Tuning a nanobody against a Streptomyces anti-sigma factor antagonist

The target is an anti-sigma factor antagonist from Streptomyces, and the sequence used may be one domain of the protein.

Target sequence: MSLPRLNIYRHDVRSRALITLAGDIDPATAPQVRAVLAECLDDGISTIDIDLTTLGSCDITGLRVFLEAAKRATTTHSSLRLHHPSAQTERLLLRTGSSPLLFAAPRDRVPPPPPHDLRERSRATSPYGL

The binder is a nanobody of 118 residues, numbered sequentially along its chain rather than by an antibody scheme.

Starting sequence: QVQLVESGGGLVQPGGSLRLSCVASGFSIRYYQMNWFRQAPGKEREFVAGVDSDGGSTYYADSVKGRFTVSRDDAKNTVYLQMNSLKPEDTGVYYCKRESVSGRSMLWGQGTQVTVSS

Co-folded model of the target and the binder:
């Protein structure tokens, strides 16, 4: 039980959050994804880009988490976009009519920044305690 | 303004009870695991109890099991800690925390003092 079933990495660039999901989304892990997306919106992020490259599986529970977050984002003038789905995840999106979540604009592609040139902000110091 | 405000602390005799409240503003607690921590003078802040967002599962430190009950009311945007059978070692400042899955967005309240003394 030492390995988490889902790892979530968040990296912000101005008002855009790059979310990486590594592992599986199922009923046991969906609450963590829902919480991270809520954090983004509550923090005032205007664009949530979710990198699915390392997502192993995503069932209807995971799809509903994304759809609910996307709906919530539109009410705050924010957007949620999915990148690099596996073939399985892409088929699920197509079968359910959820393909509008996919980021598929070739001329308007938003590539992730290279990991080493990002000035990832250290969150070790809390603004509330220091 | 995003904040957590604890209340309900006070001075109580051993064996007594207190009910703490933590009211959230500026966000909905619905999506978050909410925890209580406490800090006695000269000691590190320690976990007391928590309640998750999915189904309301609860977690307790061994030292408080059977005596404390954590709960949430998402409609009132409030978390509670019912503390029964209080002991002097329960004395400290009690803090409400909104947990952050990403590690980027944790939030602490200012705390409420609980003093258990004869």
């Amino acid at each position: 039980m030492s390995l988490p079933r889902l790892n979530i990495y968040r990296h912000d660039v101005r008002s855009r959050a790059l979310i990486t999901l590594a592992g599986d989304i199922d009923p046991a892990t969906a609450p963590q994804v829902r919480a991270v997306l809520a954090e983004c919106l509550d923090d005032g992020i205007s664009t949530i880009d979710i990198d699915l490259t390392t997502l192993g599986s995503c069932d209807i529970t995971g799809l509903r988490v994304f759809l609910e977050a996307a709906k919530r984002a539109t009410t705050t003038h924010s957007s949620l976009r999915l990148h690099h789905p596996s073939a399985q995840t892409e088929r699920l999106l197509l079968r359910t009519g959820s393909s509008p979540l996919l980021f598929a604009a070739p001329r308007d592609r938003v590539p992730p920044p290279p990991p080493h040139d990002l000035r990832e902000r250290s969150r070790a110091t809390s603004p509330y305690g220091l | 303004q995003v904040q957590l405000v604890e209340s309900g602390g006070g001075l109580v005799q051993p064996g007594g009870s207190l009910r703490l409240s933590c009211v959230a503003s500026g966000f909905s607690i619905r999506y978050y695991q909410m925890n209580w921590f406490r800090q006695a003078p000269g000691k590190e802040r320690e976990f007391v109890a928590g309640v998750d967002s999915d189904g309301g599962s609860t977690y307790y430190a061994d030292s408080v099991k059977g005596r404390f009950t954590v709960s949430r009311d998402d409609a009132k945007n409030t978390v509670y800690l019912q503390m029964n059978s209080l002991k002097p070692e329960d004395t400290g400042v009690y803090y409400c925390k909104r947990e952050s899955v990403s590690g980027r967005s944790m939030l602490w309240g200012q705390g409420t003092q609980v003093t258990v003394s004869s």

The site on the target centres on a helical stretch from Pro31 to Asp43. Around it lie Glu68 and Arg72 in another helical segment, Ile8 and Arg10 on a strand, and a C-terminal loop from Ala124 to Leu130.

Nothing here is measured in a laboratory: all structures and binding effects are computed predictions. Each mutant is built on and compared with the template, meaning the best design so far. Swaps are always in the binder.

Mutant 1. Arg104Lys changes a CDR3 residue that forms a salt bridge with the target's Asp12 and rests against its Arg10, bringing two positive charges close. The result is a predicted gain, and this mutant becomes the template. Lysine keeps the Arg10 contact without the close charge pairing or the salt bridge, and the binder's Val101 now reaches the target's Ile8. Relief from repulsion may be worth more than the lost bridge.

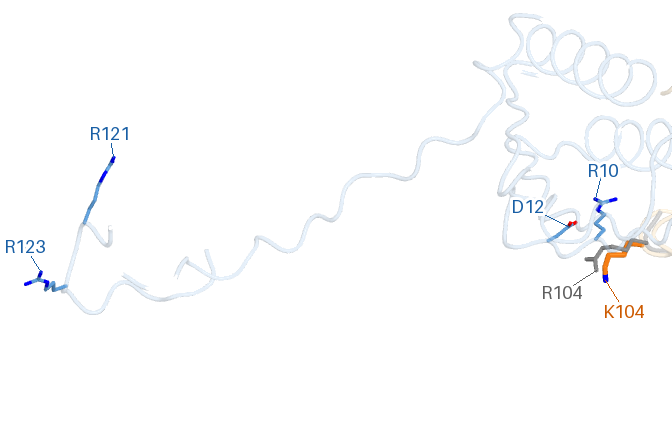
Arg104Lys near the target's Arg10 and Asp12, with the old side chain gray, the new one orange and target residues blue. Here and below, any dashes link polar atoms that lie close in one sampled model; the text follows the consensus of the predictions, so the two can differ.

Mutant 2. Asp54Thr and Tyr59Val both lie in CDR2, where Asp54 leans on the target's Pro31 and Tyr59 has no stable contact. The pair is predicted to improve binding, and both swaps join the template. The nanobody settles into a different position, with Thr54 making no lasting contact and Val59 against the target's Tyr128. That hydrophobic contact could help, as could removing a charge beside proline, but neither swap is tested alone.

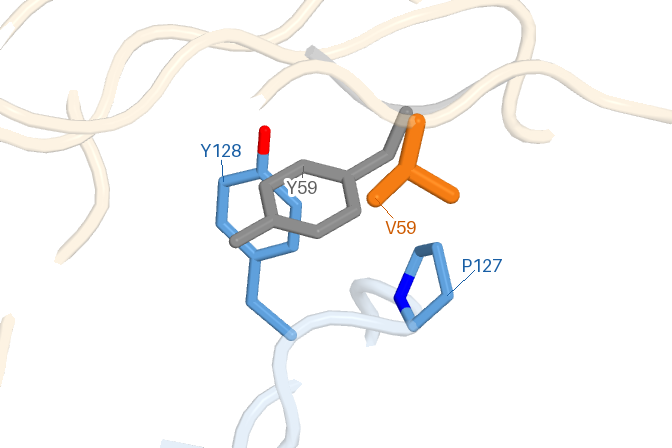
Tyr59Val beside the target's Pro127 and Tyr128, with the old binder laid onto the new pose.

Mutant 3. Gly50Leu in CDR2 replaces a residue with no regular target contact, while Glu99Leu in CDR3 replaces one that grazes the target's Glu39 and loop residues 124 to 126. Predicted binding is essentially unchanged, so the template stays. Leu50 meets Tyr128, and Leu99 still only brushes the target. The binder's Gln33 and Asn35 gain hydrogen bonds to the loop backbone, and its Phe37 touches Leu130. More contact with this loop evidently need not bring an advantage.

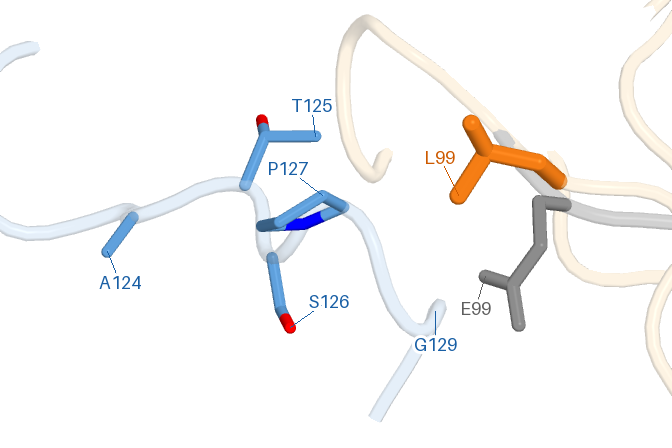
Glu99Leu with the target's Ala124, Thr125, Ser126, Pro127 and Gly129.

Mutant 4. Ser102Asp alters a CDR3 serine that lies against the target's Arg10 and hydrogen-bonds to its Glu39. A large predicted loss follows, and the complex can no longer be modelled reliably. Aspartate might seem a good partner for Arg10, but it probably trades a hydrogen-bond donor for a charge that repels Glu39.

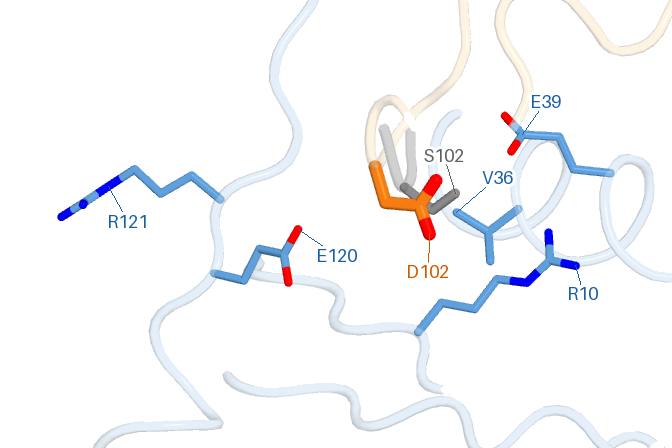
Ser102Asp with the target's Arg10, Val36 and Glu39.

Mutant 5. Arg30His in CDR1 replaces the salt-bridge partner of the target's Glu68, and Arg98His in CDR3 replaces a residue that skims its Asp42 and Asp43. This is a far poorer predicted binder, with no dependable placement on the target. Histidine is shorter than arginine and mostly uncharged, so attraction to these acids likely fades. Either swap, or both, could be responsible.

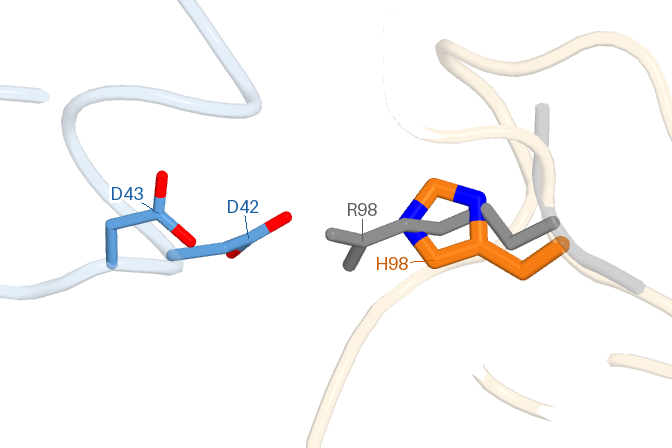
Arg98His near the target's Asp42 and Asp43.

Mutant 6. Val101Asp changes a CDR3 residue whose side chain nestles against the target's Ile8 and Gln32 and whose backbone hydrogen-bonds to Glu39. The swap is predicted to impair binding severely. The backbone bond survives, but the side-chain packing disappears and the binder moves. Aspartate ends up close to Glu39, suggesting that repulsion compounds the loss of a hydrophobic fit.

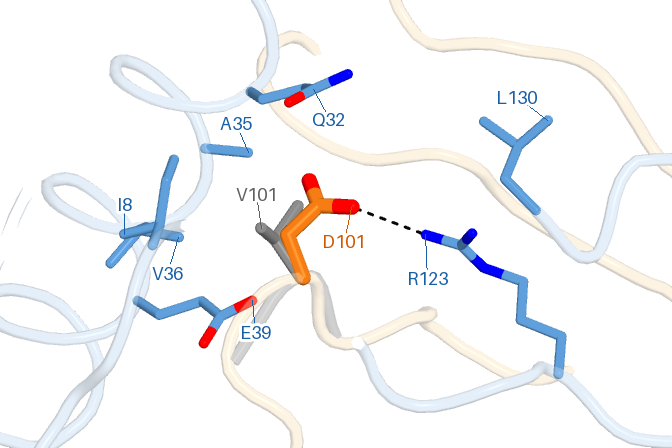
Val101Asp with the target's Ile8, Gln32, Val36 and Glu39.

Mutant 7. Tyr32Val replaces a CDR1 tyrosine that lies across the target's Ala38 and Glu39, hydrogen-bonding to their backbone and to Asp42. The predicted loss is large, and no trustworthy binding arrangement emerges. Valine lacks both the broad ring and the hydroxyl, so it presumably cannot reproduce this grip on the helix.

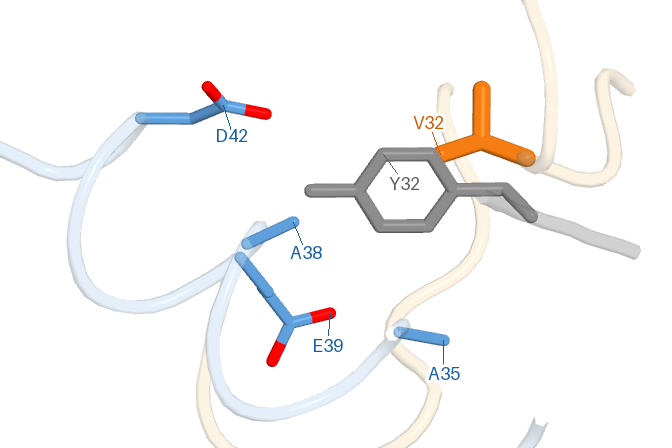
Tyr32Val with the target's Ala35, Ala38, Glu39 and Asp42.

Mutant 8. Val101Trp puts a bulky aromatic ring where the template's valine touches the target's Ile8 and Gln32. It makes a much poorer predicted binder. Tryptophan contacts Gln32, Val36 and Thr125 and keeps the backbone bond to Glu39, but Ile8 is left behind, and the binder's Tyr32 loses its hydrogen bond to Ala38. Taken with the aspartate result, this suggests that the position needs a side chain both nonpolar and compact.

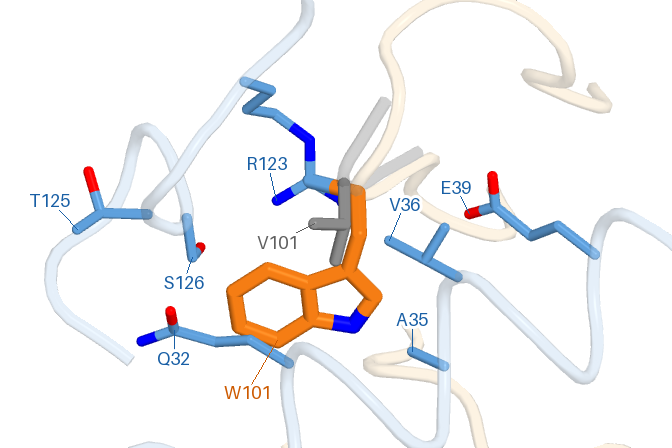
Val101Trp with the target's Gln32, Val36, Glu39 and Thr125.

Mutant 9. Thr58Ile makes a CDR2 residue more hydrophobic at a position with no persistent target contact. Predicted binding stays about level, and the swap is not kept. Isoleucine finds no steady partner either, which probably explains the lack of effect.

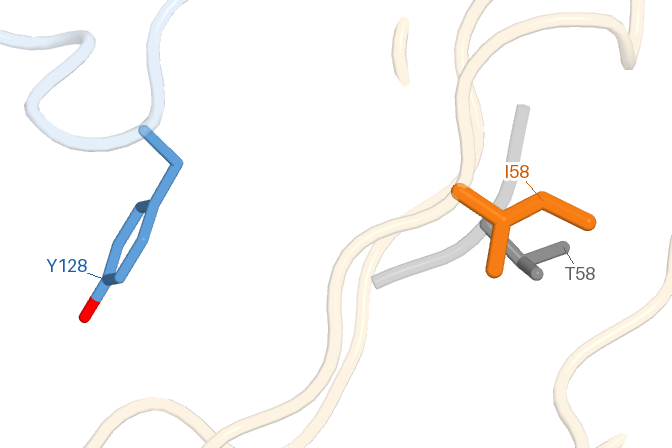
Thr58Ile and the target's Tyr128.

Mutant 10. Phe27Tyr adds a hydroxyl to a CDR1 ring that rests on the target's Asp42, and Lys97Val replaces a CDR3 residue with no stable target contact. Together they bring a large predicted loss and leave the binder's placement uncertain. The contacts do not reveal why, or which swap matters more.

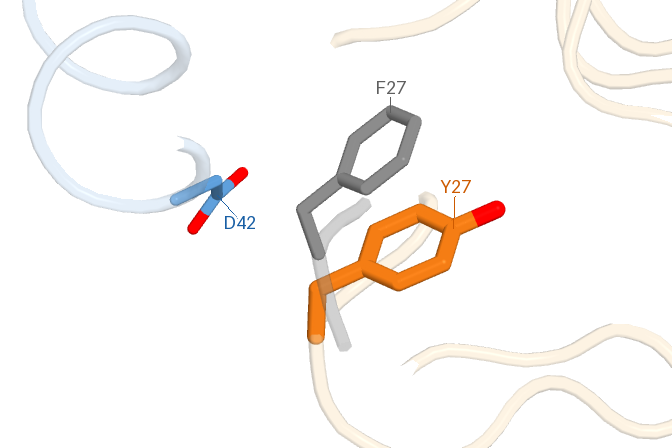
Phe27Tyr beside the target's Asp42.

Mutant 11. Ser105Ala removes the hydroxyl from a CDR3 residue that sits against the target's Glu39 and hydrogen-bonds to its Asp43. This is predicted to impair binding. Alanine still touches Glu39, and the binder's Ser102 gains a backbone hydrogen bond to that residue, but the Asp43 bond is gone. The missing hydroxyl is the likely cost.

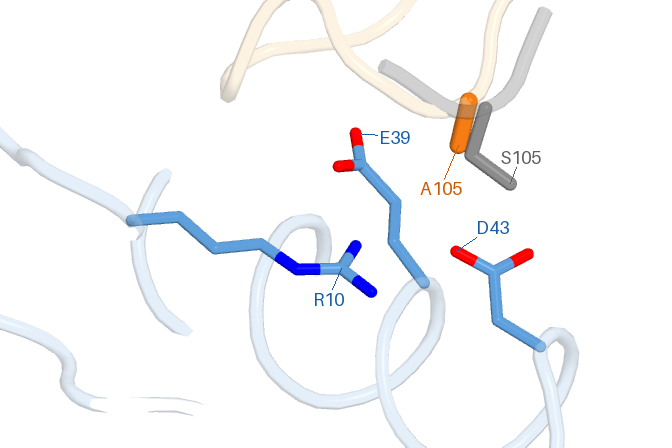
Ser105Ala with the target's Arg10, Glu39 and Asp43.

Mutant 12. Asn35Glu changes a CDR1 residue in glancing contact with the target's Ser126, and Gly50Trp enlarges a CDR2 position that has no steady partner. The outcome is a predicted loss. Yet Glu35 touches and hydrogen-bonds to Tyr128, while Trp50 spreads over Ser126, Tyr128 and Leu130. These contacts do not explain the loss, although, as in mutant 3, engaging more of the loop fails to pay off.

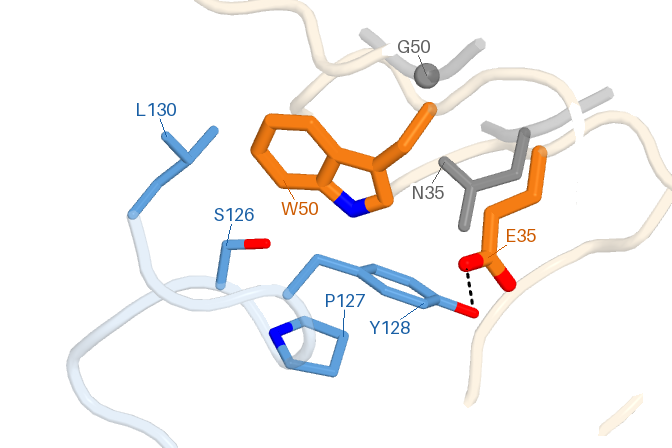
Gly50Trp and Asn35Glu with the target's Ser126, Pro127, Tyr128 and Leu130.

Mutant 13. Ser53Asp and Thr58Ser are both in CDR2, where Ser53 just brushes the target's Pro31 and Thr58 makes no lasting contact. The pair is predicted to impair binding greatly. The nanobody is displaced, with Asp53 only grazing Pro31 and Arg34, and Ser58 still unengaged. Since position 58 tolerates isoleucine, the new charge is the likelier cause, though this is not isolated.

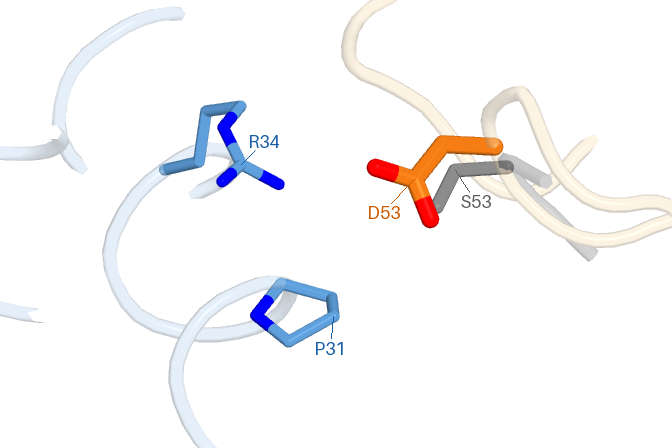
Ser53Asp near the target's Pro31 and Arg34.

Mutant 14. Phe27Leu replaces the CDR1 ring that lies on the target's Asp42 with a smaller aliphatic group. The predicted loss is large. Leucine has no stable target contact, although the binder's Arg98 now forms a salt bridge with Asp42, and its Gln33 and Phe37 pick up contacts with Pro127 and Tyr128. Phenylalanine's particular shape may matter, for the target contact or for supporting CDR1, which would also fit mutant 10.

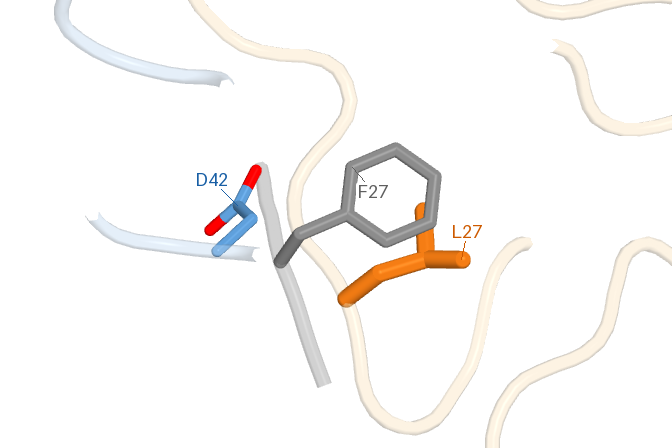
Phe27Leu beside the target's Asp42.

Mutant 15. Ser57Thr changes a CDR2 residue with no regular target contact, and Ser102Asn changes the CDR3 serine that touches the target's Arg10 and hydrogen-bonds to Glu39. This mutant is a far poorer predicted binder. Thr57 remains unengaged, while Asn102 keeps Arg10 but loses the Glu39 bond. The binder repositions, parting its Phe27 from Asp42 and its Val101 from Gln32. Ser57Thr may contribute, but both replacements of Ser102 suggest that a small hydroxyl suits that spot.

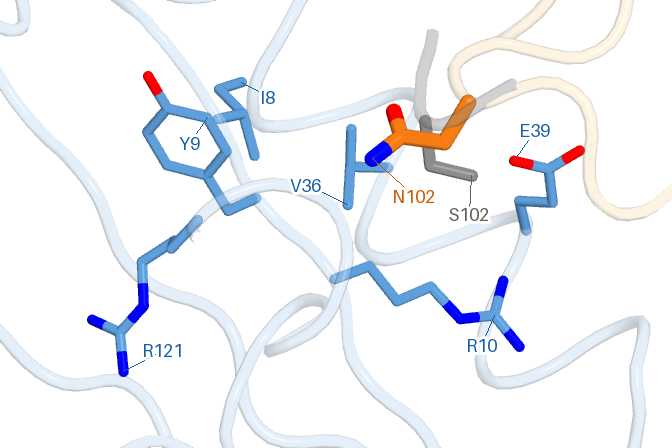
Ser102Asn with the target's Ile8, Arg10, Val36 and Glu39.

The best design is mutant 2, carrying Arg104Lys, Asp54Thr and Tyr59Val. It is a better predicted binder than the start, and its interface is modelled with confidence.

Final sequence: QVQLVESGGGLVQPGGSLRLSCVASGFSIRYYQMNWFRQAPGKEREFVAGVDSTGGSTVYADSVKGRFTVSRDDAKNTVYLQMNSLKPEDTGVYYCKRESVSGKSMLWGQGTQVTVSS

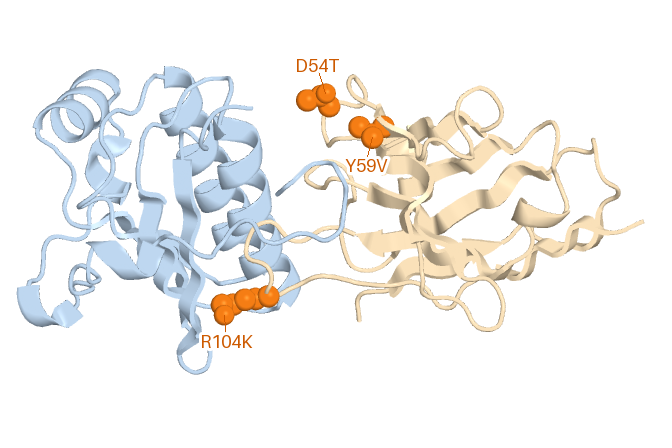
The whole final complex, with the target pale blue, the binder pale orange and side chains that differ from the start as orange spheres.

The predictions favor a binder that offers hydrogen-bond donors to the target's acidic Glu39, Asp42 and Asp43. Binder Tyr32 supplies a ring and a hydroxyl there, while Ser100, Ser102 and Ser105 supply small hydroxyls, although Ser100 is never varied. Position 101 appears to need a compact hydrophobic side chain against the target's Ile8 and Gln32. Phenylalanine is preferred at 27, and lysine over arginine at 104, beside the target's Arg10.

With less direct support, the predictions favor keeping the binder's Arg30 and Arg98 near target acids, and the pairing of Thr54 with Val59. They argue against negative charge near the target's Glu39, bulk at binder position 101, and trading away the hydroxyls at 32, 102 and 105. Further contacts with the target's C-terminal loop, beyond those of the final design, bring no predicted gain in the mutants tried.